# Antibody side chains at a polar site on an IS891/IS1136/IS1341 transposase

A surface rich in lysine, arginine, glutamate and glutamine is comfortable in water, and a binder has to compensate for the hydration it strips away. That was the problem posed by this site on the IS891/IS1136/IS1341 transposase from Oscillatoriophycideae, where helices and a short loop mixed polar groups with a few aliphatic ones. All structures and binding effects here came from computation, and none was measured.

Target sequence, possibly one domain of the protein: MLAKSFGCARWFYNYALNLTSETYKQTGKGLSRNEIIKLLPSLKKEYEWLSEVPSQVLQQAALNLSSAFLNFFEGRAKYPNFKKKALRYPLC

Starting antibody Fv: VH: QITLKESGPTLVKPTQTLTLTCTFSGFSLSSYGIEISWIRQPPGKALEWLASINRNVPGSNNPSLKSRLTVTKDTSKNQVVLTMTNMDPVDTATYYCARIDEEYSPLSGMDVWGQGTLVTVSS VL: DIQMTQSPSSLSTSVGDRVTITCRASQGINKVLAWYQQKPGKAPKLLIYAASKLQSGVASRFSGSGSGTDFTFTISSLQPEDVATYFCQQSFGELPTFGQGTKLEIK

This is the structural model for those sequences.
Amino acid sequence: MLAKSFGCARWFYNYALNLTSETYKQTGKGLSRNEIIKLLPSLKKEYEWLSEVPSQVLQQAALNLSSAFLNFFEGRAKYPNFKKKALRYPLC
Amino acid sequence: QITLKESGPTLVKPTQTLTLTCTFSGFSLSSYGIEISWIRQPPGKALEWLASINRNVPGSNNPSLKSRLTVTKDTSKNQVVLTMTNMDPVDTATYYCARIDEEYSPLSGMDVWGQGTLVTVSS
Amino acid sequence: DIQMTQSPSSLSTSVGDRVTITCRASQGINKVLAWYQQKPGKAPKLLIYAASKLQSGVASRFSGSGSGTDFTFTISSLQPEDVATYFCQQSFGELPTFGQGTKLEIK
């Protein structure tokens, strides 16, 4: 369960980062935390395995991504990177 | 200055559909990080979140109310509309709309509220 | 669903006293917690967000602390105008939830 949950959280983070990057290119701003969280109902319908992940794990991923973008927009950090697959945490 | 105001009927009969409009000014729903939420408070009881909507549709609804809720927007009129079907006396409450602005923090609360409107459901 | 449990449910104290109200979340919510003040017949007013950050225009006698599941709201010196019901609220999850409230009165 933990390894699968980390893989699913990584997948969601990267999915949201990609979508946030597209929104940023089009509008000059990314997605907010609430906008990222509100992706989940539709994503869980399309990717039913997301429903098996504890919701707190997915919600923490949304918080992490939105915080990274705010730090980038305010000049405190570089553009967020995709999270890479860890050797001990296979794909979701 | 930022304001929100709820409007709609104050008396509804059981089984009827409630439609409330939140009209706001001083900001746009199309802006980054803006979300409008609907919250209700039965007399003497805790606040209950009902639904929210942001520049990205569709809106989000409280699952305990299932498909009774629909939230829509008209960004050009600065309005958000809540529709709640099959009203029952237990739905008697003050209904609020409130704003969340995440521009400066992803952890922001509901920083501006409307005055609220009491909706009574009775025969 | 994440339940928020406030304690105490009511409190009566004197002007100038230190007031402490707590909230406990049924699951970890990081610091995604807000505190609201609600006076009779009025809408809630945001006092504290992010567990400890003071909302603009709010008096400095109000403060908050905590992370995870246990949170504290403090009024350093109670004023007559602070008579109200106080609510915590988490928005970490997809379903924001509120505490049941703490009614604060002056003796």
């Amino acid at each position: 369960m933990l390894a699968k949950s980390f893989g699913c959280a990584r997948w969601f983070y990267n999915y949201a980062l990609n979508l946030t990057s597209e929104t940023y290119k089009q509008t000059g701003k990314g997605l907010s935390r609430n906008e990222i969280i509100k992706l989940l109902p539709s994503l869980k319908k399309e990717y039913e395995w997301l429903s098996e992940v504890p919701s707190q794990v997915l919600q923490q991923a949304a918080l992490n991504l939105s915080s990274a973008f705010l730090n980038f927009f305010e000049g405190r950090a570089k553009y967020p990177n995709f999270k890479k697959k860890a050797l001990r945490y296979p794909l979701c | 200055q930022i304001t929100l105001k709820e409007s709609g009927p104050t008396l509804v009969k059981p089984t009827q559909t409630l439609t409330l409009t939140c009209t706001f000014s001083g900001f746009s729903l199309s802006s980054y990080g803006i979300e409008i939420s609907w919250i209700r408070q039965p007399p003497g009881k805790a606040l209950e979140w009902l639904a929210s909507i942001n520049r990205n549709v569709p809106g989000s609804n409280n699952p305990s109310l299932k498909s009774r809720l629909t939230v829509t927007k008209d960004t050009s009129k600065n309005q958000v509309v809540l529709t709640m079907t099959n009203m029952d006396p237990v739905d008697t409450a003050t209904y609020y709309c409130a704003r969340i602005d995440e521009e400066y923090s992803p952890l922001s609360g509901m920083d501006v509220w409307g005055q609220g409107t009491l909706v009574t459901v009775s025969s | 669903d994440i339940q928020m449990t406030q304690s105490p449910s009511s409190l009566s104290t004197s002007v100038g006293d230190r007031v402490t109200i707590t909230c406990r979340a049924s699951q970890g919510i990081n610091k995604v917690l807000a505190w609201y003040q609600q006076k009779p017949g009025k809408a809630p007013k945001l006092l504290i967000y992010a567990a400890s950050k003071l909302q603009s225009g709010v008096a400095s006698r109000f403060s908050g602390s905590g992370s995870g599941t246990d949170f504290t709201f403090t009024i350093s010196s109670l004023q007559p105008e602070d008579v109200a019901t106080y609510f915590c609220q988490q928005s970490f999850g997809e379903l924001p939830t509120f505490g049941q409230g703490t009614k604060l009165e002056i003796k």

The prefixes H: and L: mark the antibody's heavy and light chains, and unprefixed residues belong to the target. Numbering is sequential along each chain. Each mutant was made from and compared with the current lead, initially the starting Fv.

## The heavy-chain loops at target Ser32 to Lys38

H:Glu35Val + H:Asn54Trp, in CDR-H1 and CDR-H2, was predicted to bind far more weakly. H:Glu35 had rested against target Asn34 and formed a salt bridge with Lys38, while H:Asn54 lay against target Glu35. The mutant could not be placed reliably on the target, and the lost charge, the bulky indole or both could have been responsible.

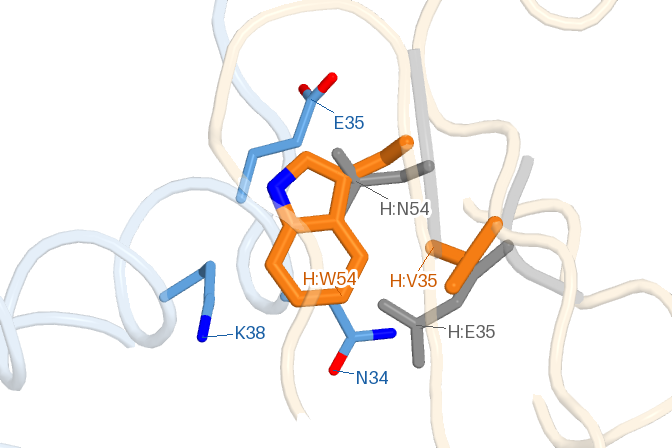
H:Glu35Val + H:Asn54Trp, with old side chains in gray, new ones in orange and target Asn34, Glu35 and Lys38 in blue. These views use one predicted model apiece and draw its polar contacts as dashes; some don't hold up in repeat predictions, and the text doesn't count them.

With H:Glu102Lys in CDR-H3, predicted binding was greatly reduced. The glutamate had hydrogen-bonded to target Ser32 and Asn34 and to the backbone of Arg33 and Asn34, where the loop ran into a helix. Exposed backbone NH groups at the start of a helix suit a carboxylate, and lysine cannot accept their hydrogen bonds. This probably explained why no dependable complex emerged.

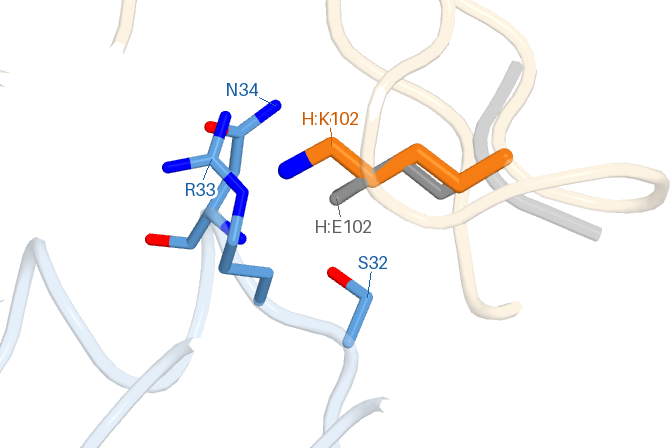
H:Glu102Lys overlaid on the earlier design's pose, with target Ser32, Arg33 and Asn34.

H:Glu102His + L:Glu94Phe was predicted to diminish binding severely. It removed the same carboxylate along with one in CDR-L3, where L:Glu94 had touched target Leu40 and paired with Lys44. The binding geometry was uncertain, and the effects of the two substitutions could not be separated.

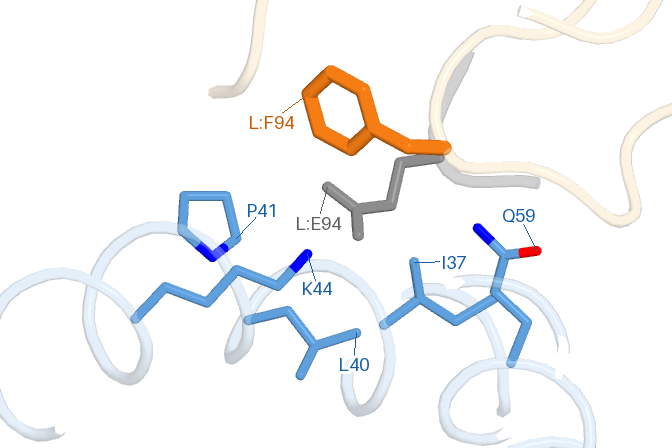
L:Glu94Phe overlaid on the earlier design's pose, with target Ile37, Leu40, Pro41, Lys44 and Gln59.

## The helix face around target Lys38

L:Glu94Leu made predicted binding much stronger, and this mutant became the current lead. Leucine gave up target Leu40 and the Lys44 salt bridge to settle against Ile37, Lys38 and Pro41. Hydrogen bonds also appeared between H:Ser52 and Lys38 and between the L:Phe92 backbone and Arg33. Covering this largely aliphatic patch was probably worth more than an ion pair competing with water.

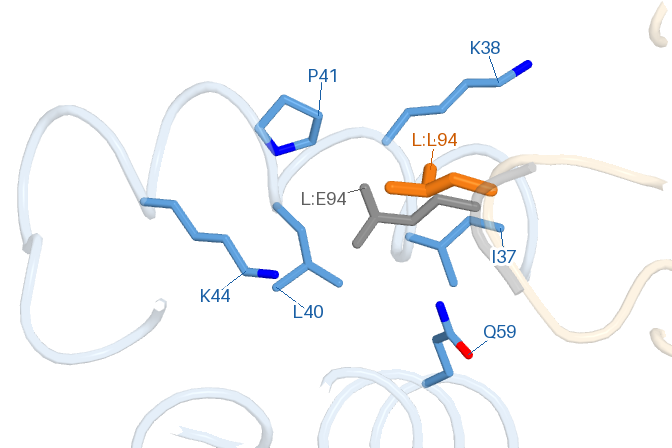
L:Glu94Leu with target Ile37, Lys38, Leu40, Pro41 and Lys44.

Introduced alone into the new lead, H:Glu35Val sharply reduced predicted binding and left no trustworthy pose. Valine is short and uncharged, so it could not replace the salt bridge to target Lys38. This substitution could have accounted for the first mutant's result, leaving the effect of H:Asn54Trp unknown.

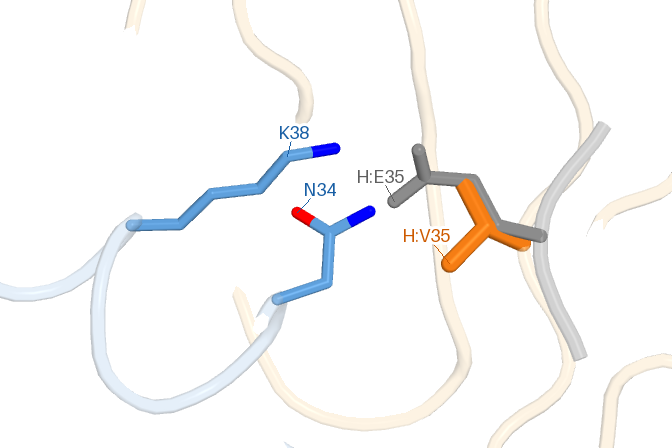
H:Glu35Val with target Asn34 and Lys38.

H:Asn54Met was predicted to boost binding and was carried forward. Asparagine had only grazed target Glu35 and Lys38 in the lead, whereas methionine lay against both and against Asn34. Its longer, flexible chain plausibly filled spare room. Nearby, H:Glu35 exchanged packing against Asn34 for a hydrogen bond, H:Val57 met Lys38, and H:Ser52 lost its bond to that lysine.

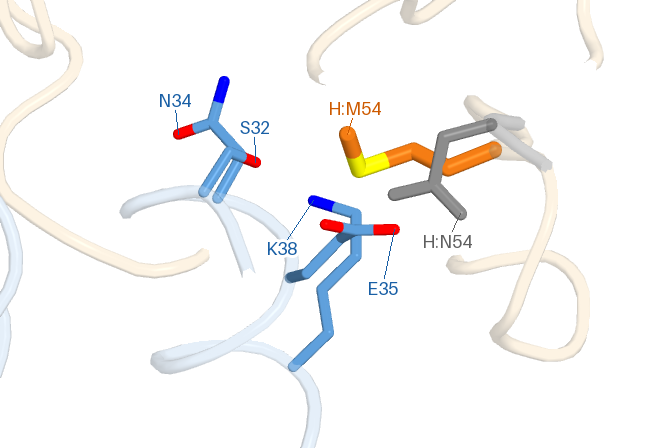
H:Asn54Met with target Ser32, Asn34, Glu35 and Lys38.

## The rim of the interface

For H:Glu103Tyr + L:Gly93Asn, predicted binding was far weaker. In CDR-H3, a salt bridge to target Lys29 gave way to simple contact with the tyrosine. In CDR-L3, asparagine leaned on Gln59, where glycine had only skimmed Ile37 and Gln59. The cost may have come from losing the charge pair, glycine's backbone freedom or both.

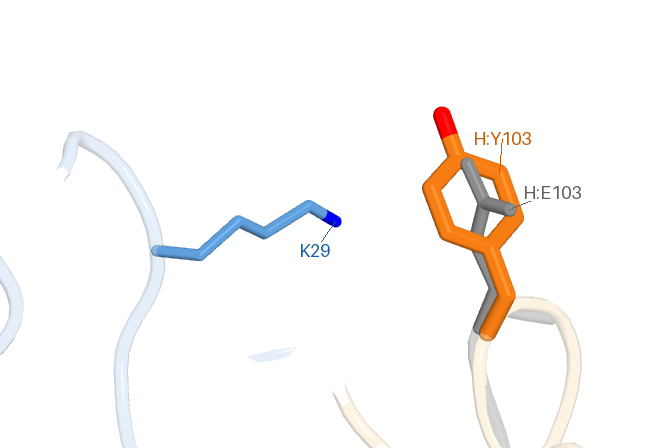
H:Glu103Tyr with target Lys29.

H:Pro58Tyr + L:Asn30Asp improved predicted binding, and both substitutions entered the current lead. The CDR-H2 position had no persistent target contact with either side chain. In CDR-L1, aspartate kept asparagine's hydrogen bond to target Gln60 and its contact with Leu63. The contacts did not explain the gain, and neither substitution could be credited alone.

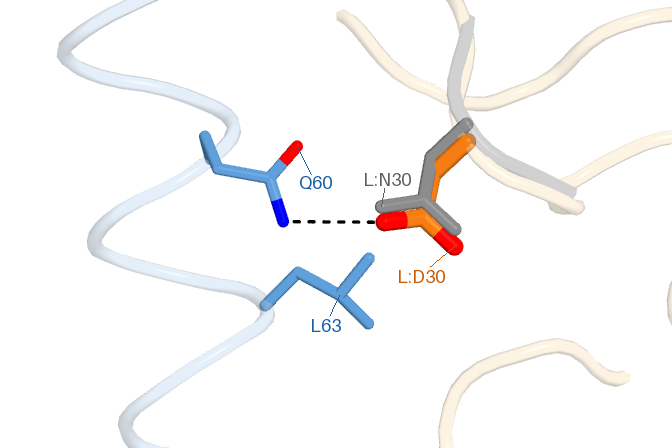
L:Asn30Asp with target Gln60 and Leu63.

Predicted binding was essentially unchanged by H:Tyr104Asn in CDR-H3, which was not retained. Tyrosine had just brushed target Leu70, and asparagine made no lasting contact. H:Pro106 lost its backbone hydrogen bond and packing with Arg33 but met Leu70, while L:Val32 and L:Phe92 reached Leu63, so losses and gains may have balanced.

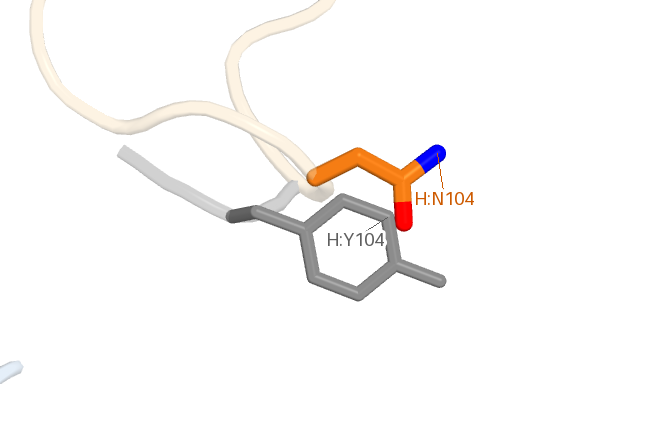
H:Tyr104Asn, with the old binder overlaid on the new pose and no target residue near enough to draw.

H:Ser60Tyr + H:Met110Leu was predicted to bind about as tightly as the lead, which stayed in place. In CDR-H2, serine's contact with target Lys38 was traded for tyrosine's with Pro41, possibly an even exchange. Neither residue at the CDR-H3 position engaged the target consistently.

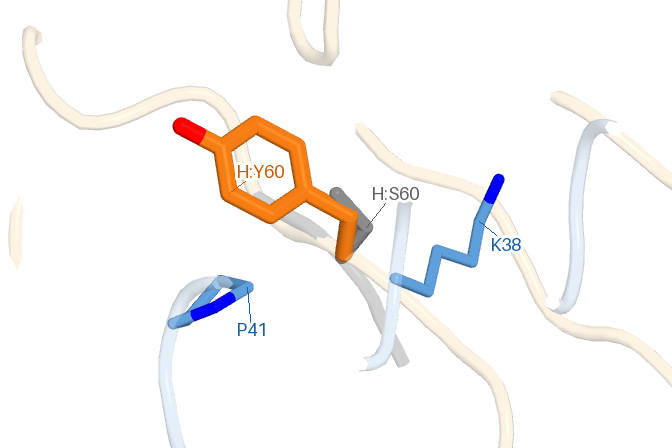
H:Ser60Tyr with target Lys38 and Pro41.

## The heavy chain around target Asn34 and Glu35

H:Glu35Asp left predicted binding about the same and was not adopted. The shorter acid lost the hydrogen bond to target Asn34 but preserved the salt bridge to Lys38, which also regained its bond to H:Ser52. Set beside the valine result, this suggested that charge mattered more here than exact length.

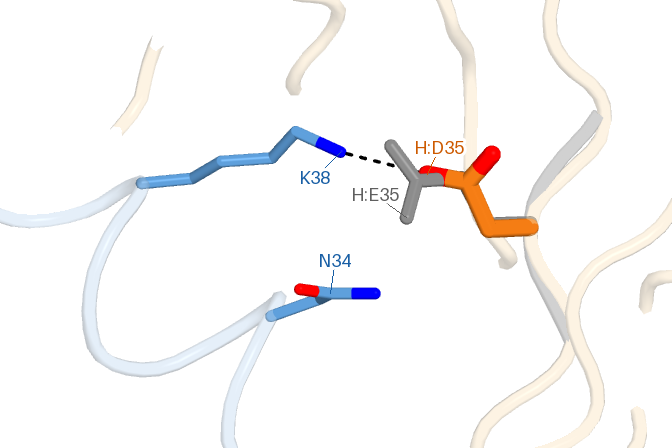
H:Glu35Asp with target Asn34 and Lys38.

The CDR-H3 mutant H:Ile100Thr was predicted to bind more weakly. Both side chains made only marginal contact with target Asn34, but the antibody shifted. H:Leu107 and L:Asp30 left Leu63, and L:Asp30 lost its bond to Gln60. In return, L:Phe92 met Leu63, the H:Gly33 backbone bonded to target Glu35, and H:Ser52 bonded to Lys38. Isoleucine may have supported the loop's shape better than the smaller, polar threonine.

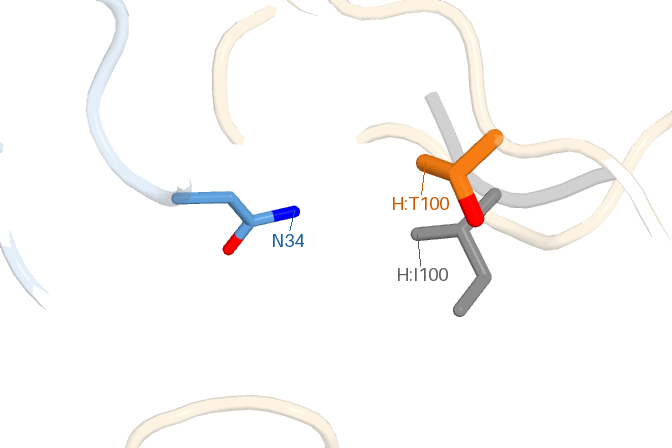
H:Ile100Thr with target Asn34.

H:Arg55His + L:Gly93Glu reduced predicted binding. The CDR-H2 arginine had lain along target Glu35, formed a salt bridge with it and hydrogen-bonded to the Gly30 backbone. Histidine, shorter and mostly neutral, held no stable contact. New hydrogen bonds ran from L:Glu93 to target Ser55 and from H:Ser52 and H:Ser60 to Lys38. Losing arginine was a plausible cause, although replacing the glycine could also have contributed.

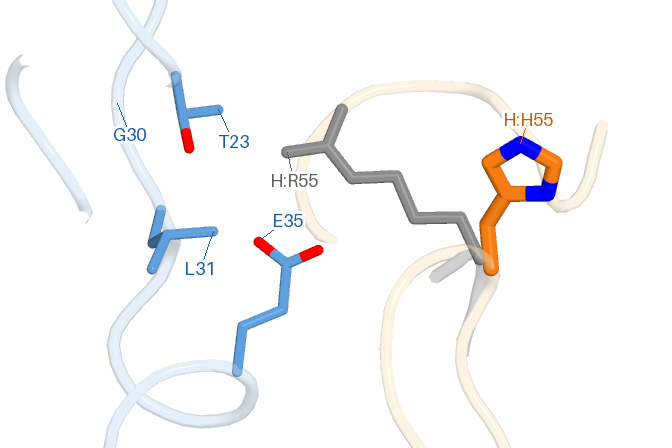
H:Arg55His with target Thr23, Gly30, Leu31 and Glu35.

With H:Glu35Gln + H:Arg55Trp, predicted binding was much weaker, and no reliable bound arrangement was found. Both replacements were neutral, which removed the charged partners of target Lys38 and Glu35 at once. That loss offered a likely explanation, though tryptophan's bulk could not be excluded and neither substitution was tested alone.

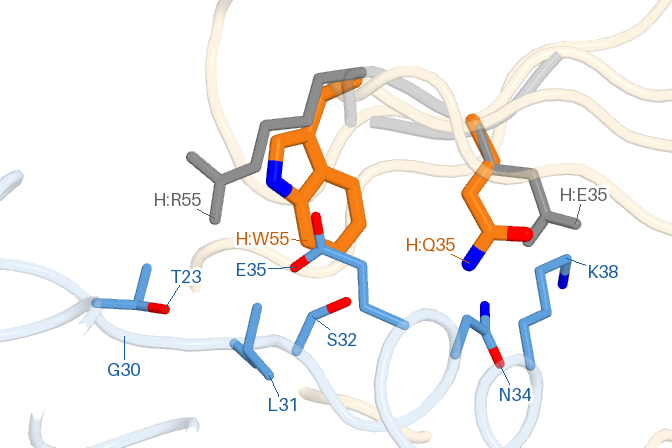
H:Glu35Gln + H:Arg55Trp overlaid on the earlier design's pose, with target residues including Gly30, Asn34, Glu35 and Lys38.

## The glutamine patch opposite CDR-L3

L:Phe92Asn was predicted to diminish binding. Phenylalanine had spread across target Gln56, Gln59 and Gln60 while its backbone bonded to Arg33. Asparagine engaged only Gln59, through packing and through side-chain and backbone hydrogen bonds. Matching a polar surface with a polar residue apparently did not repay the lost coverage.

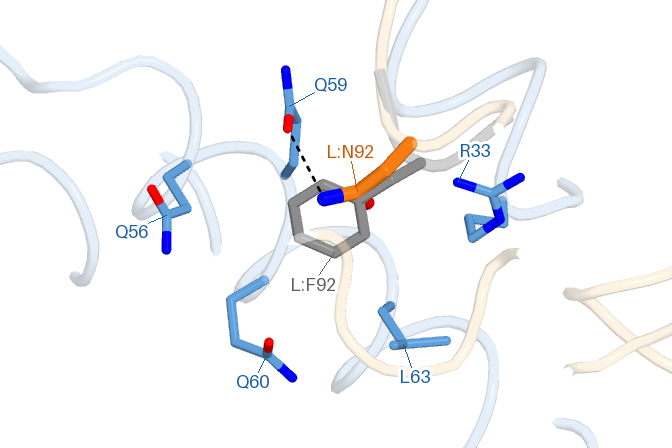
L:Phe92Asn with target Arg33, Gln56, Gln59, Gln60 and Leu63.

L:Phe92Leu also gave weaker predicted binding. Leucine preserved the backbone bond to target Arg33 but reached only Gln59 among the glutamines, and new bonds from H:Ser52 and H:Ser60 to Lys38 did not compensate. Hydrophobicity alone seemed insufficient, and both replacements pointed to the value of a broad, flat ring.

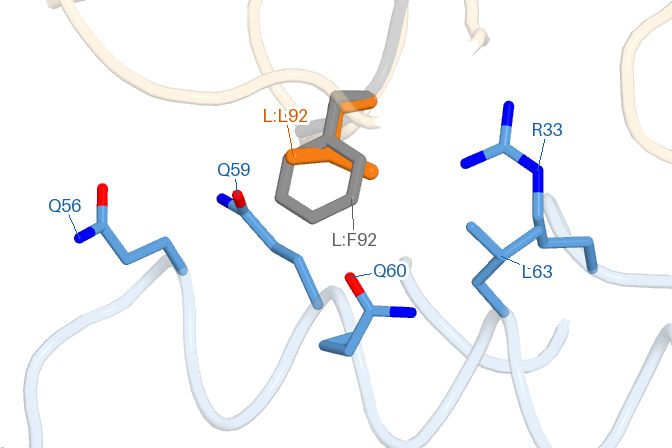
L:Phe92Leu with target Arg33, Gln56, Gln59, Gln60 and Leu63.

## The start of the helix and the edge of CDR-H2

Predicted binding was reduced by H:Glu102Asp. The charge remained, but the hydrogen bonds to target Ser32, Arg33 and Asn34 disappeared, leaving a glancing contact with Asn34. H:Arg55 also lost its packing against target Glu35. One methylene shorter, aspartate probably could not reach the start of the helix, in contrast to the tolerance for shortening at H:Glu35.

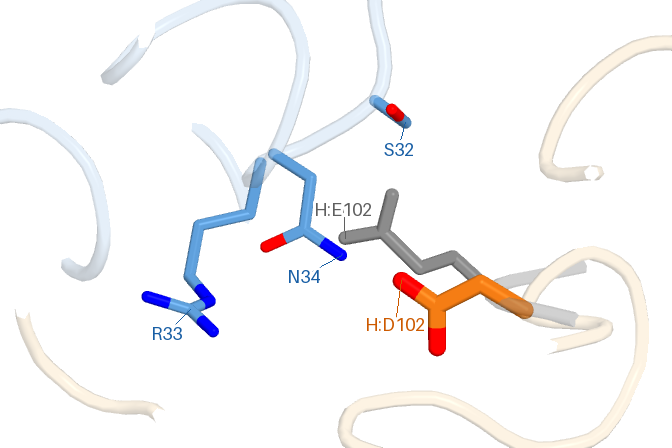
H:Glu102Asp with target Ser32, Arg33 and Asn34.

H:Val57Lys in CDR-H2 had no appreciable effect on predicted binding and was not kept. Valine had no sustained target contact in this lead, and lysine found none, perhaps leaving its charge in solvent. Elsewhere, H:Pro106 exchanged its interactions with target Arg33 for contact with Leu70, and L:Phe92 met Leu63.

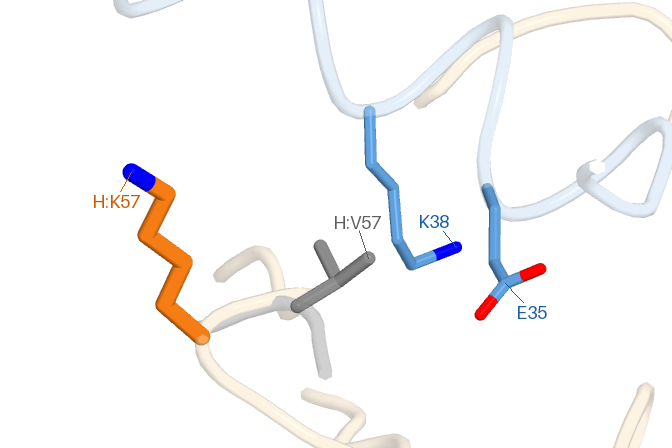
H:Val57Lys with target Glu35 and Lys38.

## The interface as a whole

The best design overall carried H:Asn54Met + H:Pro58Tyr + L:Asn30Asp + L:Glu94Leu. It was predicted to bind far more tightly than the starting Fv, and its interface was modelled with confidence.

Final sequence: VH: QITLKESGPTLVKPTQTLTLTCTFSGFSLSSYGIEISWIRQPPGKALEWLASIMRNVYGSNNPSLKSRLTVTKDTSKNQVVLTMTNMDPVDTATYYCARIDEEYSPLSGMDVWGQGTLVTVSS VL: DIQMTQSPSSLSTSVGDRVTITCRASQGIDKVLAWYQQKPGKAPKLLIYAASKLQSGVASRFSGSGSGTDFTFTISSLQPEDVATYFCQQSFGLLPTFGQGTKLEIK

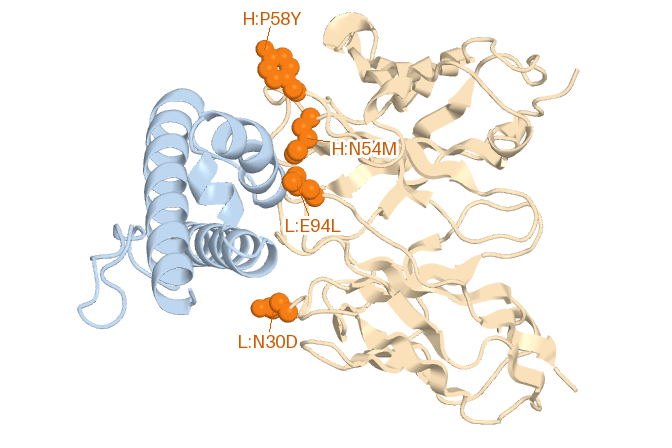
The whole final complex, with the target in pale blue, the antibody in pale orange and side chains that differ from the start as orange spheres.

The predictions favored a polar heavy-chain core with well-placed charges. It called for glutamate's full reach at H:Glu102, facing the start of the helix, and an acid of either length at H:Glu35, facing target Lys38. They also supported keeping H:Arg55 against target Glu35, H:Glu103 near Lys29 and the small L:Gly93, although these were changed only in paired substitutions.

Around that core, the predictions favored nonpolar side chains shaped to the surface: L:Leu94 on target Ile37, Lys38 and Pro41, H:Met54 along Asn34, Glu35 and Lys38, and the aromatic L:Phe92 across the glutamines. H:Ile100 appeared to give indirect support, and H:Tyr58 and L:Asp30 were favored as a pair for reasons that remained unclear. The changes to avoid, on this computed evidence, were removing or reversing the core charges, shortening H:Glu102, and putting smaller or more polar residues in place of L:Phe92 or H:Ile100.